The target is a SiaC family regulatory phosphoprotein domain-containing protein from Stappiaceae, possibly just one domain of it.

Target sequence: MTDTSLKIEATSRSPEVHLDAANGTLSMSGESYPEDASAFFGPVFQAVAEHVAASDGQALTVEMRFIYFNSSSAKAIMNLFQMLEEAAEDGKTITINWYFDPEDDMMEEMGEDFAEDFEHATFNLKPETEDA

Starting binder sequence: SYERRMKTFKKQKFFVIIYFKLIREFIKSPKIKKALNDAIAIVKNPNVTVAQIIKAAEDILEATKGADHPQVVLARKNLRESVEELKKLQ

Backbone model:
């Protein structure tokens, strides 16, 4: 079985992304306002979809640490989350951890909004102490 | 189909709420912020109709006309796209 991991380094306009297929983890962190959200997130969506489709039951733990995202990134994030919820409805074990700075009302509100759409995947809101 | 139309409705309703919140982050006017908060509450009502979401979105587009912050301009563009998708459900 070939490791299908994906690693994207952060830029000033796009998040760091790391899919570790062997451990079944996906992390995203930073700010997201890429010039072309579809071009940035398309490969991420594809890699996650392939990983989840190949998994037997225990599929993915997702760690989301956004500082900010714009409206085009929000569309991409919602599409990713919808795919994960469908996989969970199909019997895969999916956990999504939404980390936010307790002083950031917007990111907390966004996490609360996303959480409303999950019935089968587990979506956790996690206040996190900042590490400089 | 009914299933496809309901999925479109739920998706566009969610996007409208998100776009309102993203616009609000860059609006300094207390009056416009209040309008955004009122619009969010309307769209979050469990019994909200397509027509009510469209009206709320069009009111926010009018209230934010002339805003030039790049992320507001983008969110307003995406909001207009959501309105067009919602109009297809009528």
């Amino acid at each position: 079985m070939t490791d299908t991991s994906l690693k994207i380094e952060a830029t000033s306009r796009s998040p760091e992304v790391h899919l570790d297929a062997a451990n079944g983890t996906l992390s995203m962190s930073g700010e997201s306002y890429p010039e072309d959200a579809s071009a940035f997130f398309g490969p991420v969506f594809q890699a996650v979809a392939e990983h989840v489709a190949a998994s037997d039951g225990q599929a993915l733990t997702v760690e989301m640490r956004f500082i900010y995202f714009n409206s085009s990134s929000a569309k991409a994030i919602m599409n990713l989350f919808q795919m994960l919820e469908e996989a969970a409805e199909d019997g895969k074990t999916i956990t999504i951890n939404w980390y936010f700075d307790p002083e950031d009302d917007m990111m907390e509100e966004m996490g609360e909004d996303f959480a409303e759409d999950f019935e089968h995947a587990t979506f956790n809101l996690k206040p996190e102490t900042e590490d400089a | 189909s009914y299933e496809r139309r309901m999925k479109t409705f739920k998706k566009q309703k969610f996007f409208v709420i998100i776009y309102f919140k993203l616009i609000r982050e860059f609006i300094k006017s207390p009056k416009i912020k209040k309008a955004l908060n009122d619009a969010i509450a309307i769209v979050k009502n469990p019994n909200v109709t397509v027509a009510q979401i469209i009206k709320a979105a069009e009111d926010i587009l009018e209230a934010t006309k002339g805003a030039d912050h790049p992320q507001v301009v983008l969110a307003r563009k995406n909001l207009r796209e959501s309105v067009e998708e919602l109009k297809k459900l009528q």

All structures and binding effects here are computed predictions, not experimental measurements.

## Trial 1: L74Y

Q: Leu74, in the binder's fourth helix, rests against target Asn70. Is the target predicted to be bound less tightly after L74Y?

A: Yes, far less tightly, so the starting design remains the incumbent, the best so far. Tyrosine still touches Asn70 and adds a backbone hydrogen bond with target Ser71. These contacts do not explain the loss.

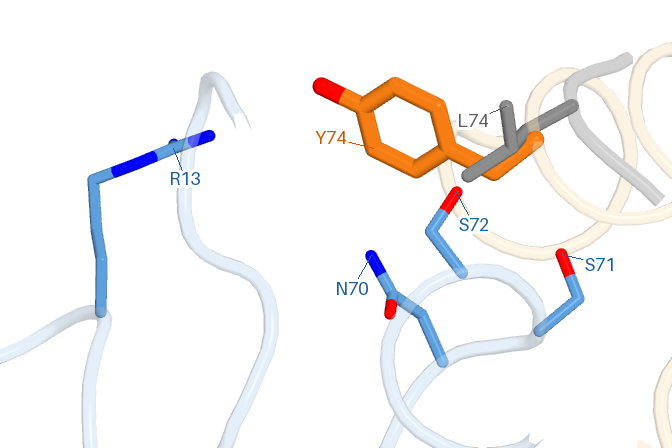
L74Y beside target Asn70, Ser71 and Ser72, with the old side chain gray, the new one orange and target residues blue. Only one of the repeated predictions is pictured each time, with dashes for its possible hydrogen bonds; a bond that most other predictions lack is treated as absent in the text.

## Trial 2: K21H

Q: Lys21, in the binder's first helix, forms salt bridges with target Glu109 and Asp113. After K21H, does predicted binding go down?

A: Yes, it goes down. Histidine hydrogen-bonds to both acids and touches target Met110, while binder Ile18 loses contact with Asp113. Being mostly uncharged, histidine is probably a poorer partner for this acidic patch.

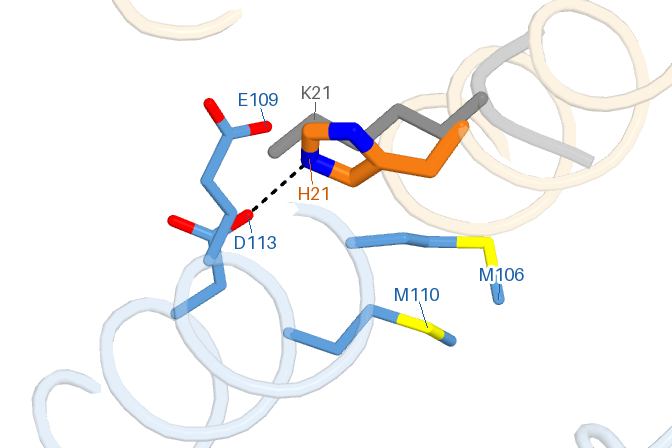
K21H with target Glu109, Met110 and Asp113.

## Trial 3: I18H

Q: The binder's Ile18, on helix 1, lies against target Met110 and Asp113. Is modelled binding increased, decreased or unchanged by I18H?

A: Greatly decreased. Histidine touches the same residues, though binder Gln71 loses its hydrogen bond to target Asn70. A flat, polar ring may fit against methionine less well than a branched hydrocarbon does.

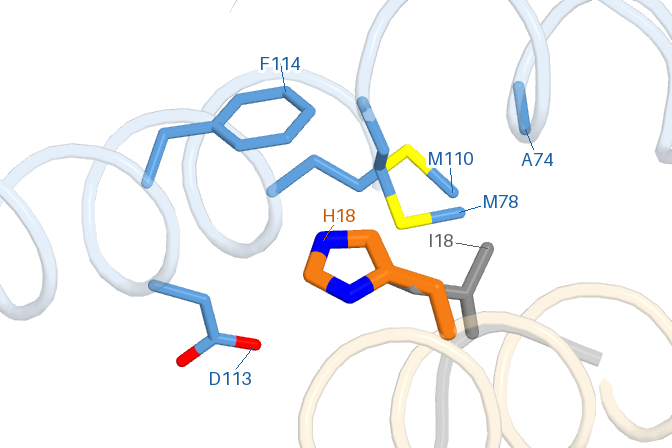
I18H among target Met78, Met110, Asp113 and Phe114.

## Trial 4: R24E

Q: Binder Arg24, on helix 1, makes a salt bridge with target Glu109. Would R24E be expected to help or hurt the interaction?

A: Neither, really, and the incumbent stays. Glutamate finds no lasting contact with the target, which suggests that the original bridge contributes little.

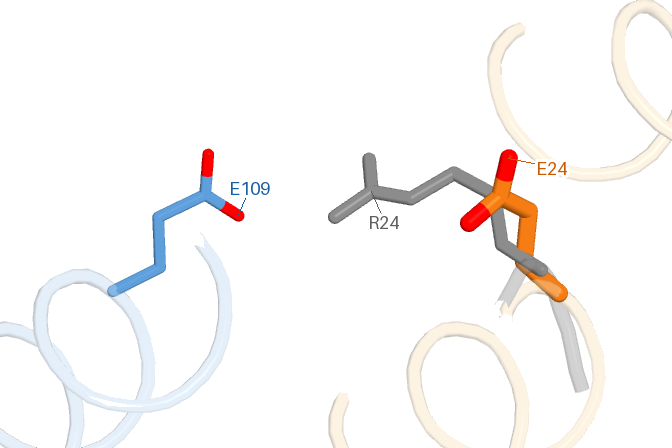
R24E with target Glu109.

## Trial 5: F15L

Q: Phe15, on binder helix 1, presses against target Lys75 and Met78. Will the modelled hold on the target be looser after F15L?

A: No, much tighter, and this variant becomes the incumbent. Leucine keeps both partners. Binder Lys11 now also touches Met78, while binder Glu81 loses its salt bridge to Lys75. The smaller hydrophobic side chain probably lets the helix settle more comfortably.

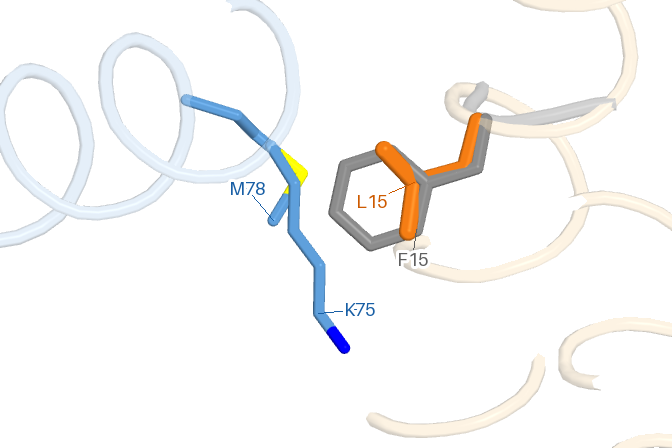
F15L beside target Lys75 and Met78.

## Trial 6: K44R

Q: From binder helix 2, Lys44 forms a salt bridge with target Asp113. Does computed binding drop after K44R?

A: No, it stays about level, so lysine is kept. Arginine bridges to both Asp113 and target Glu116, but the cost of drawing charges away from water may cancel the extra attraction.

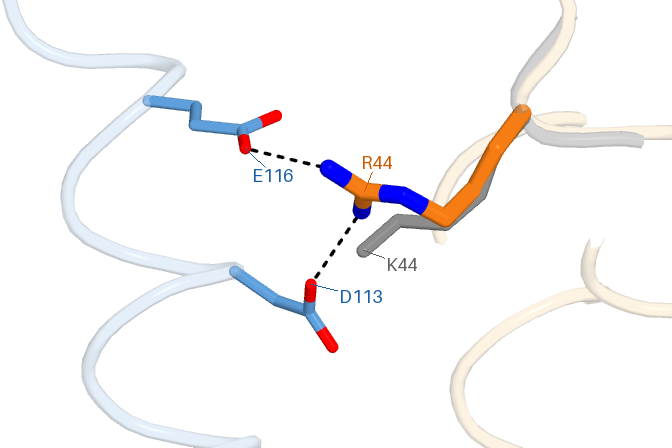
K44R with target Asp113 and Glu116.

## Trial 7: E25W

Q: Binder Glu25, on helix 1, leans on target Met106. How would you classify predicted binding after E25W: increased, decreased or unchanged?

A: Essentially unchanged, and the incumbent stands. Tryptophan spreads across target Tyr68, Met106 and Met107, while binder Leu22 loses touch with Met106. The difficulty of accommodating so large a ring may offset the added nonpolar contact.

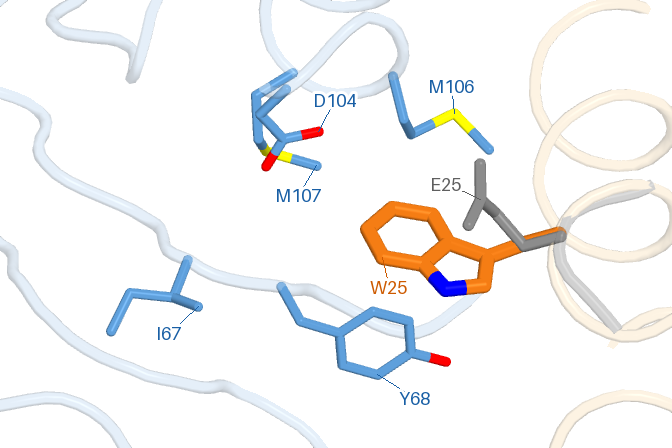
E25W near target Tyr68, Met106 and Met107.

## Trial 8: Q71M

Q: Gln71, on binder helix 4, hydrogen-bonds to target Asn70. Would Q71M help or hurt the modelled interaction?

A: It would hurt. Methionine gives up the bond and lies against target Tyr33 and Tyr68. Contact with those rings apparently cannot replace the pairing of two polar amides.

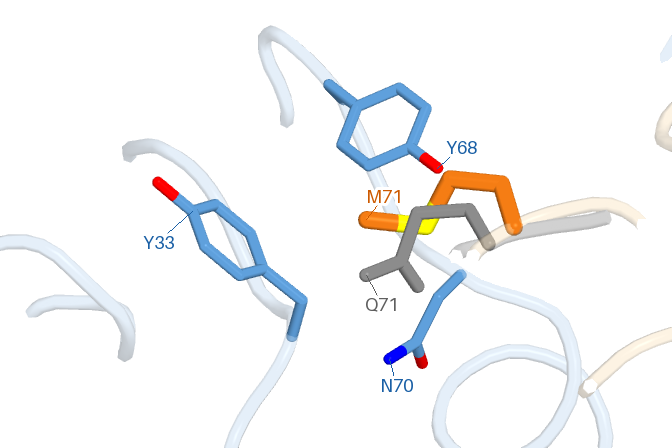
Q71M with target Tyr33, Tyr68 and Asn70.

## Trial 9: L15G

Q: The incumbent's Leu15 contacts target Lys75 and Met78 from helix 1. Should we expect the target to be bound less tightly after L15G?

A: Yes, binding is predicted to weaken, so leucine stays. Glycine only grazes Met78, and binder Lys11 loses that contact. Other contacts shift both ways, including the return of the bridge from binder Glu81 to Lys75. Removing the side chain likely leaves a gap and may loosen the helix.

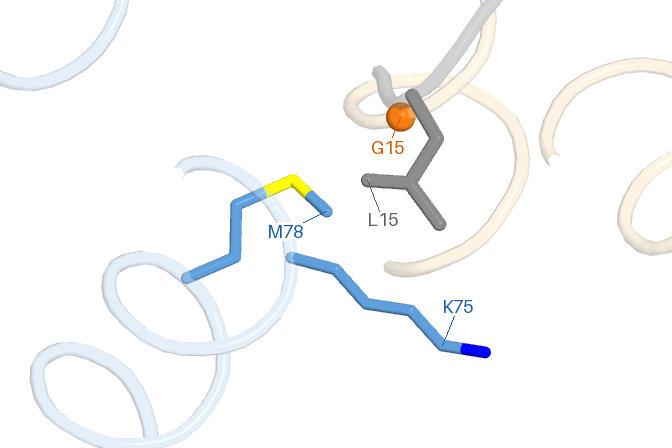
L15G beside target Lys75 and Met78.

## Trial 10: E25L

Q: Glu25 on binder helix 1 still sits against target Met106. After E25L, does predicted binding fall?

A: No, it rises, and the change joins F15L in the incumbent. Leucine touches target Tyr68 as well as Met106. Binder Asn78 gains a hydrogen bond to target Ser72, while binder Leu22 and Leu74 ease away from target Met106 and Asn70, respectively. Leucine plausibly suits this nonpolar patch by avoiding both glutamate's charge and tryptophan's bulk.

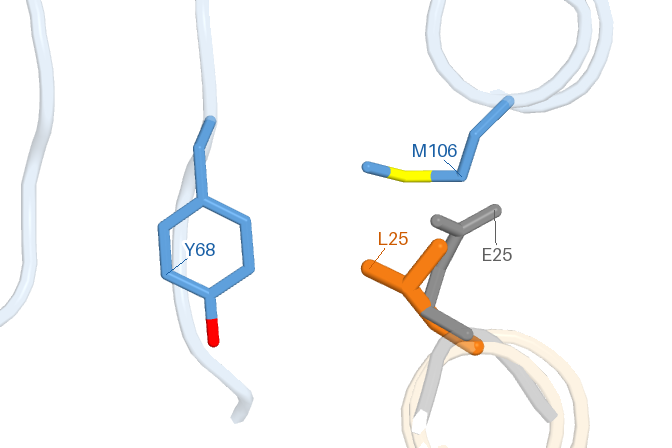
E25L with target Tyr68 and Met106.

## Trial 11: N78H

Q: Binder Asn78, on helix 4, hydrogen-bonds to target Ser71 and Ser72 and nestles against the former. Does N78H leave computed binding increased, decreased or unchanged?

A: About unchanged, so asparagine remains. Histidine touches both serines but bonds only to Ser71. Binder Lys11 and Ala75 lose hydrogen bonds to the target, while binder Leu22 regains target Met106. Keeping a polar link to Ser71 may be enough here.

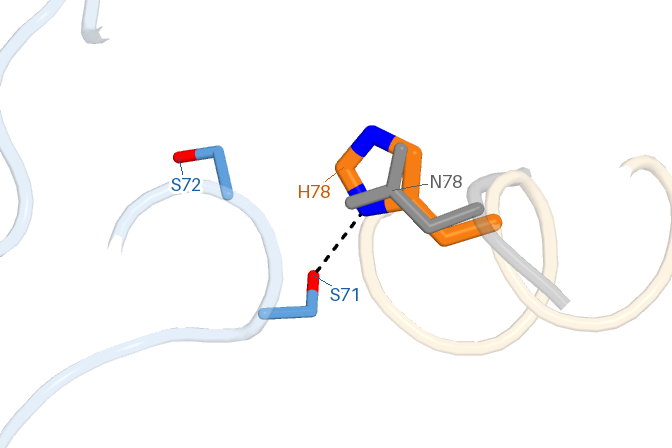
N78H beside target Ser71 and Ser72.

## Trial 12: K11Y

Q: Lys11, on binder helix 1, touches target Met78 and hydrogen-bonds to target Asn79. Is K11Y predicted to help or hurt?

A: Neither, really, and it is not carried forward. Tyrosine fills both roles and also reaches target Gln82. Among the shifts elsewhere, binder Leu15 loses Met78 and binder Asn78 loses its bond to target Ser72, so gains and losses may balance.

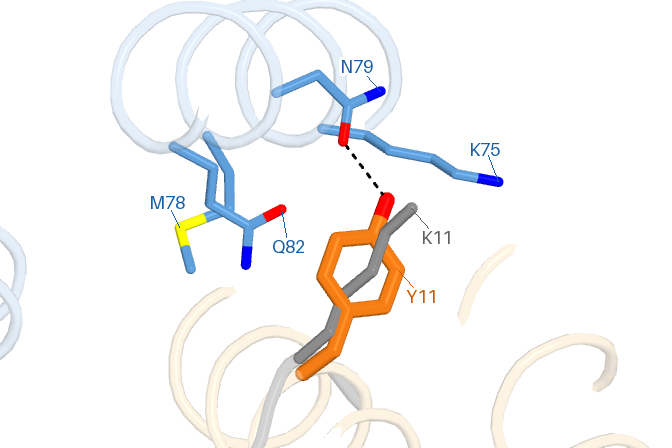
K11Y with target Met78, Asn79 and Gln82.

## Trial 13: K7R

Q: Early in binder helix 1, Lys7 forms a salt bridge with target Glu86. Is the target predicted to be held less tightly after K7R?

A: No, about equally tightly, and the incumbent stays. Arginine makes no stable contact with the target, so this bridge seems dispensable.

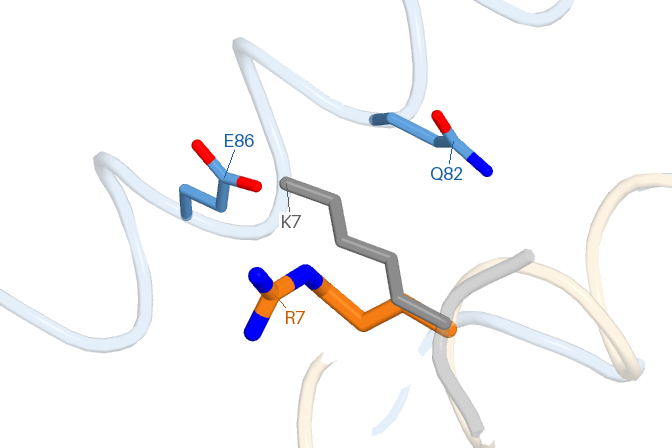
K7R with target Gln82 and Glu86.

## Trial 14: Q71W

Q: The incumbent's Gln71, on helix 4, has its hydrogen bond to target Asn70. Does modelled binding go down after Q71W?

A: Yes, sharply. Like methionine, tryptophan trades that bond for contact with target Tyr33 and Tyr68. Binder Leu74 regains Asn70, but binder Asn78 loses its bond to target Ser72. Bulk probably compounds the loss of the amide pairing.

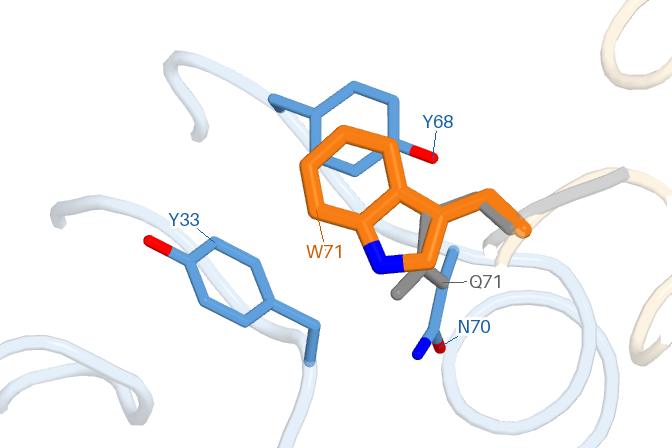
Q71W among target Tyr33, Tyr68 and Asn70.

## Trial 15: Y19F

Q: Binder Tyr19, on helix 1, rests on target Ser71. Would you class predicted binding after Y19F as increased, decreased or unchanged?

A: Effectively unchanged, so tyrosine is retained. Phenylalanine keeps Ser71 and adds target Lys75, which also gains contact with binder Asn78 and a salt bridge with binder Glu81. The tyrosine hydroxyl appears to matter little.

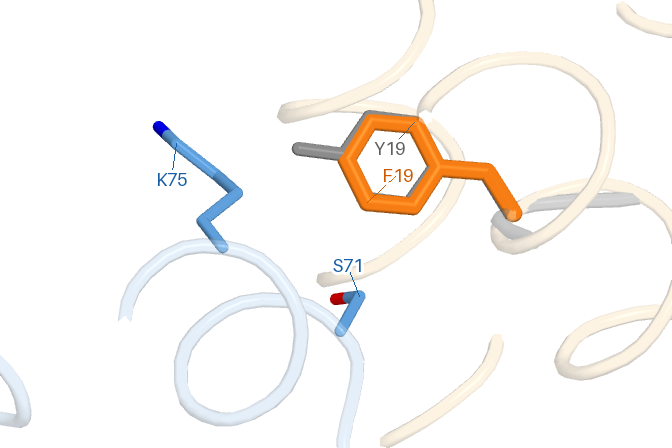
Y19F beside target Ser71 and Lys75.

## Trial 16: F26W

Q: Phe26, on binder helix 1, lies against target Tyr68. Would F26W help or hurt the computed interaction?

A: Neither to speak of, and phenylalanine stays. Tryptophan meets the same tyrosine, while binder Asn78 sits less snugly on target Ser71. Either aromatic side chain seems to serve.

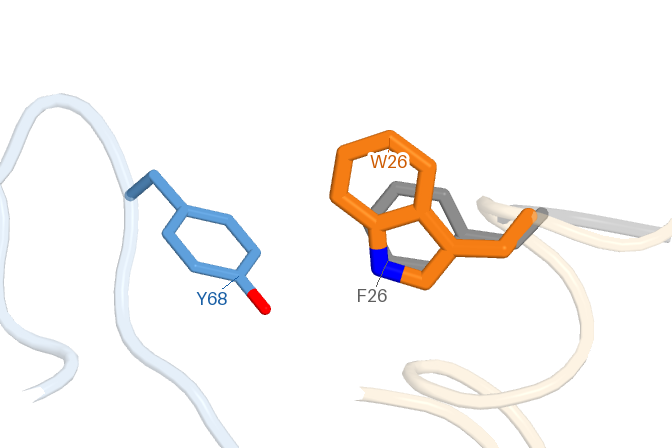
F26W with target Tyr68.

## Trial 17: L74S

Q: In the incumbent, Leu74 on helix 4 only brushes target Asn70, Ser71 and Ser72. Is the target expected to be bound less tightly after L74S?

A: Yes, less tightly, so leucine is kept. Serine just skims the two target serines, a difference too faint to explain the result. Since tyrosine also fares poorly, a medium-sized nonpolar residue here may help position the helix.

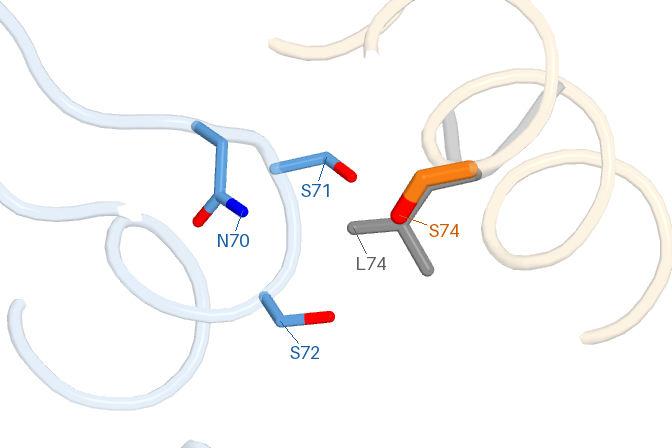
L74S near target Asn70, Ser71 and Ser72.

## What the predictions favor

The best design overall carries F15L and E25L. Its interface is confidently modelled, and it is predicted to bind far better than the start.

Final binder sequence: SYERRMKTFKKQKFLVIIYFKLIRLFIKSPKIKKALNDAIAIVKNPNVTVAQIIKAAEDILEATKGADHPQVVLARKNLRESVEELKKLQ

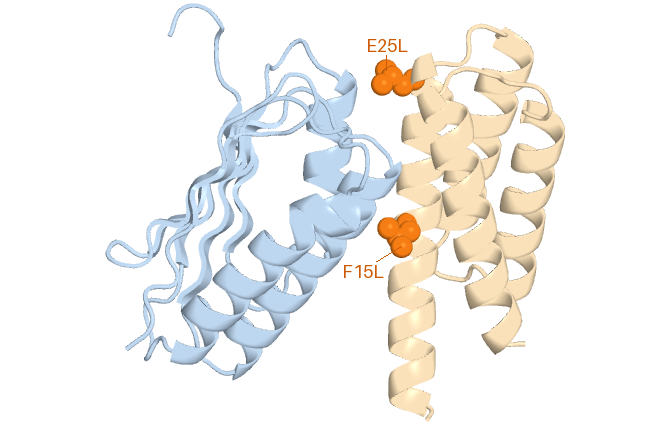
The final complex, with the target pale blue, the binder pale orange and the side chains changed by F15L and E25L as orange spheres.

The predictions favor a binder whose first helix lays medium-sized hydrophobic side chains against the target's methionines: Leu15 on Met78, Ile18 on Met110 and Leu25 on Met106. Fit seems to count for more than size, since leucine beats both phenylalanine and glycine at binder position 15, and improves position 25 where tryptophan does not. Binder Phe14 and Leu22 share this face but are untested, while positions 19 and 26 each tolerate the other aromatic residue tried.

Around that face, the predictions favor a positive charge at binder position 21, opposite target Glu109 and Asp113. On binder helix 4, they favor glutamine at 71 to bond with target Asn70 and leucine at 74, with either asparagine or histidine at 78 to bond with target Ser71. The changes tried at binder positions 7, 11, 24 and 44 make little difference. The choices to avoid, for their predicted weakening, are histidine at 18 or 21, phenylalanine or glycine at 15, methionine or tryptophan at 71, and tyrosine or serine at 74.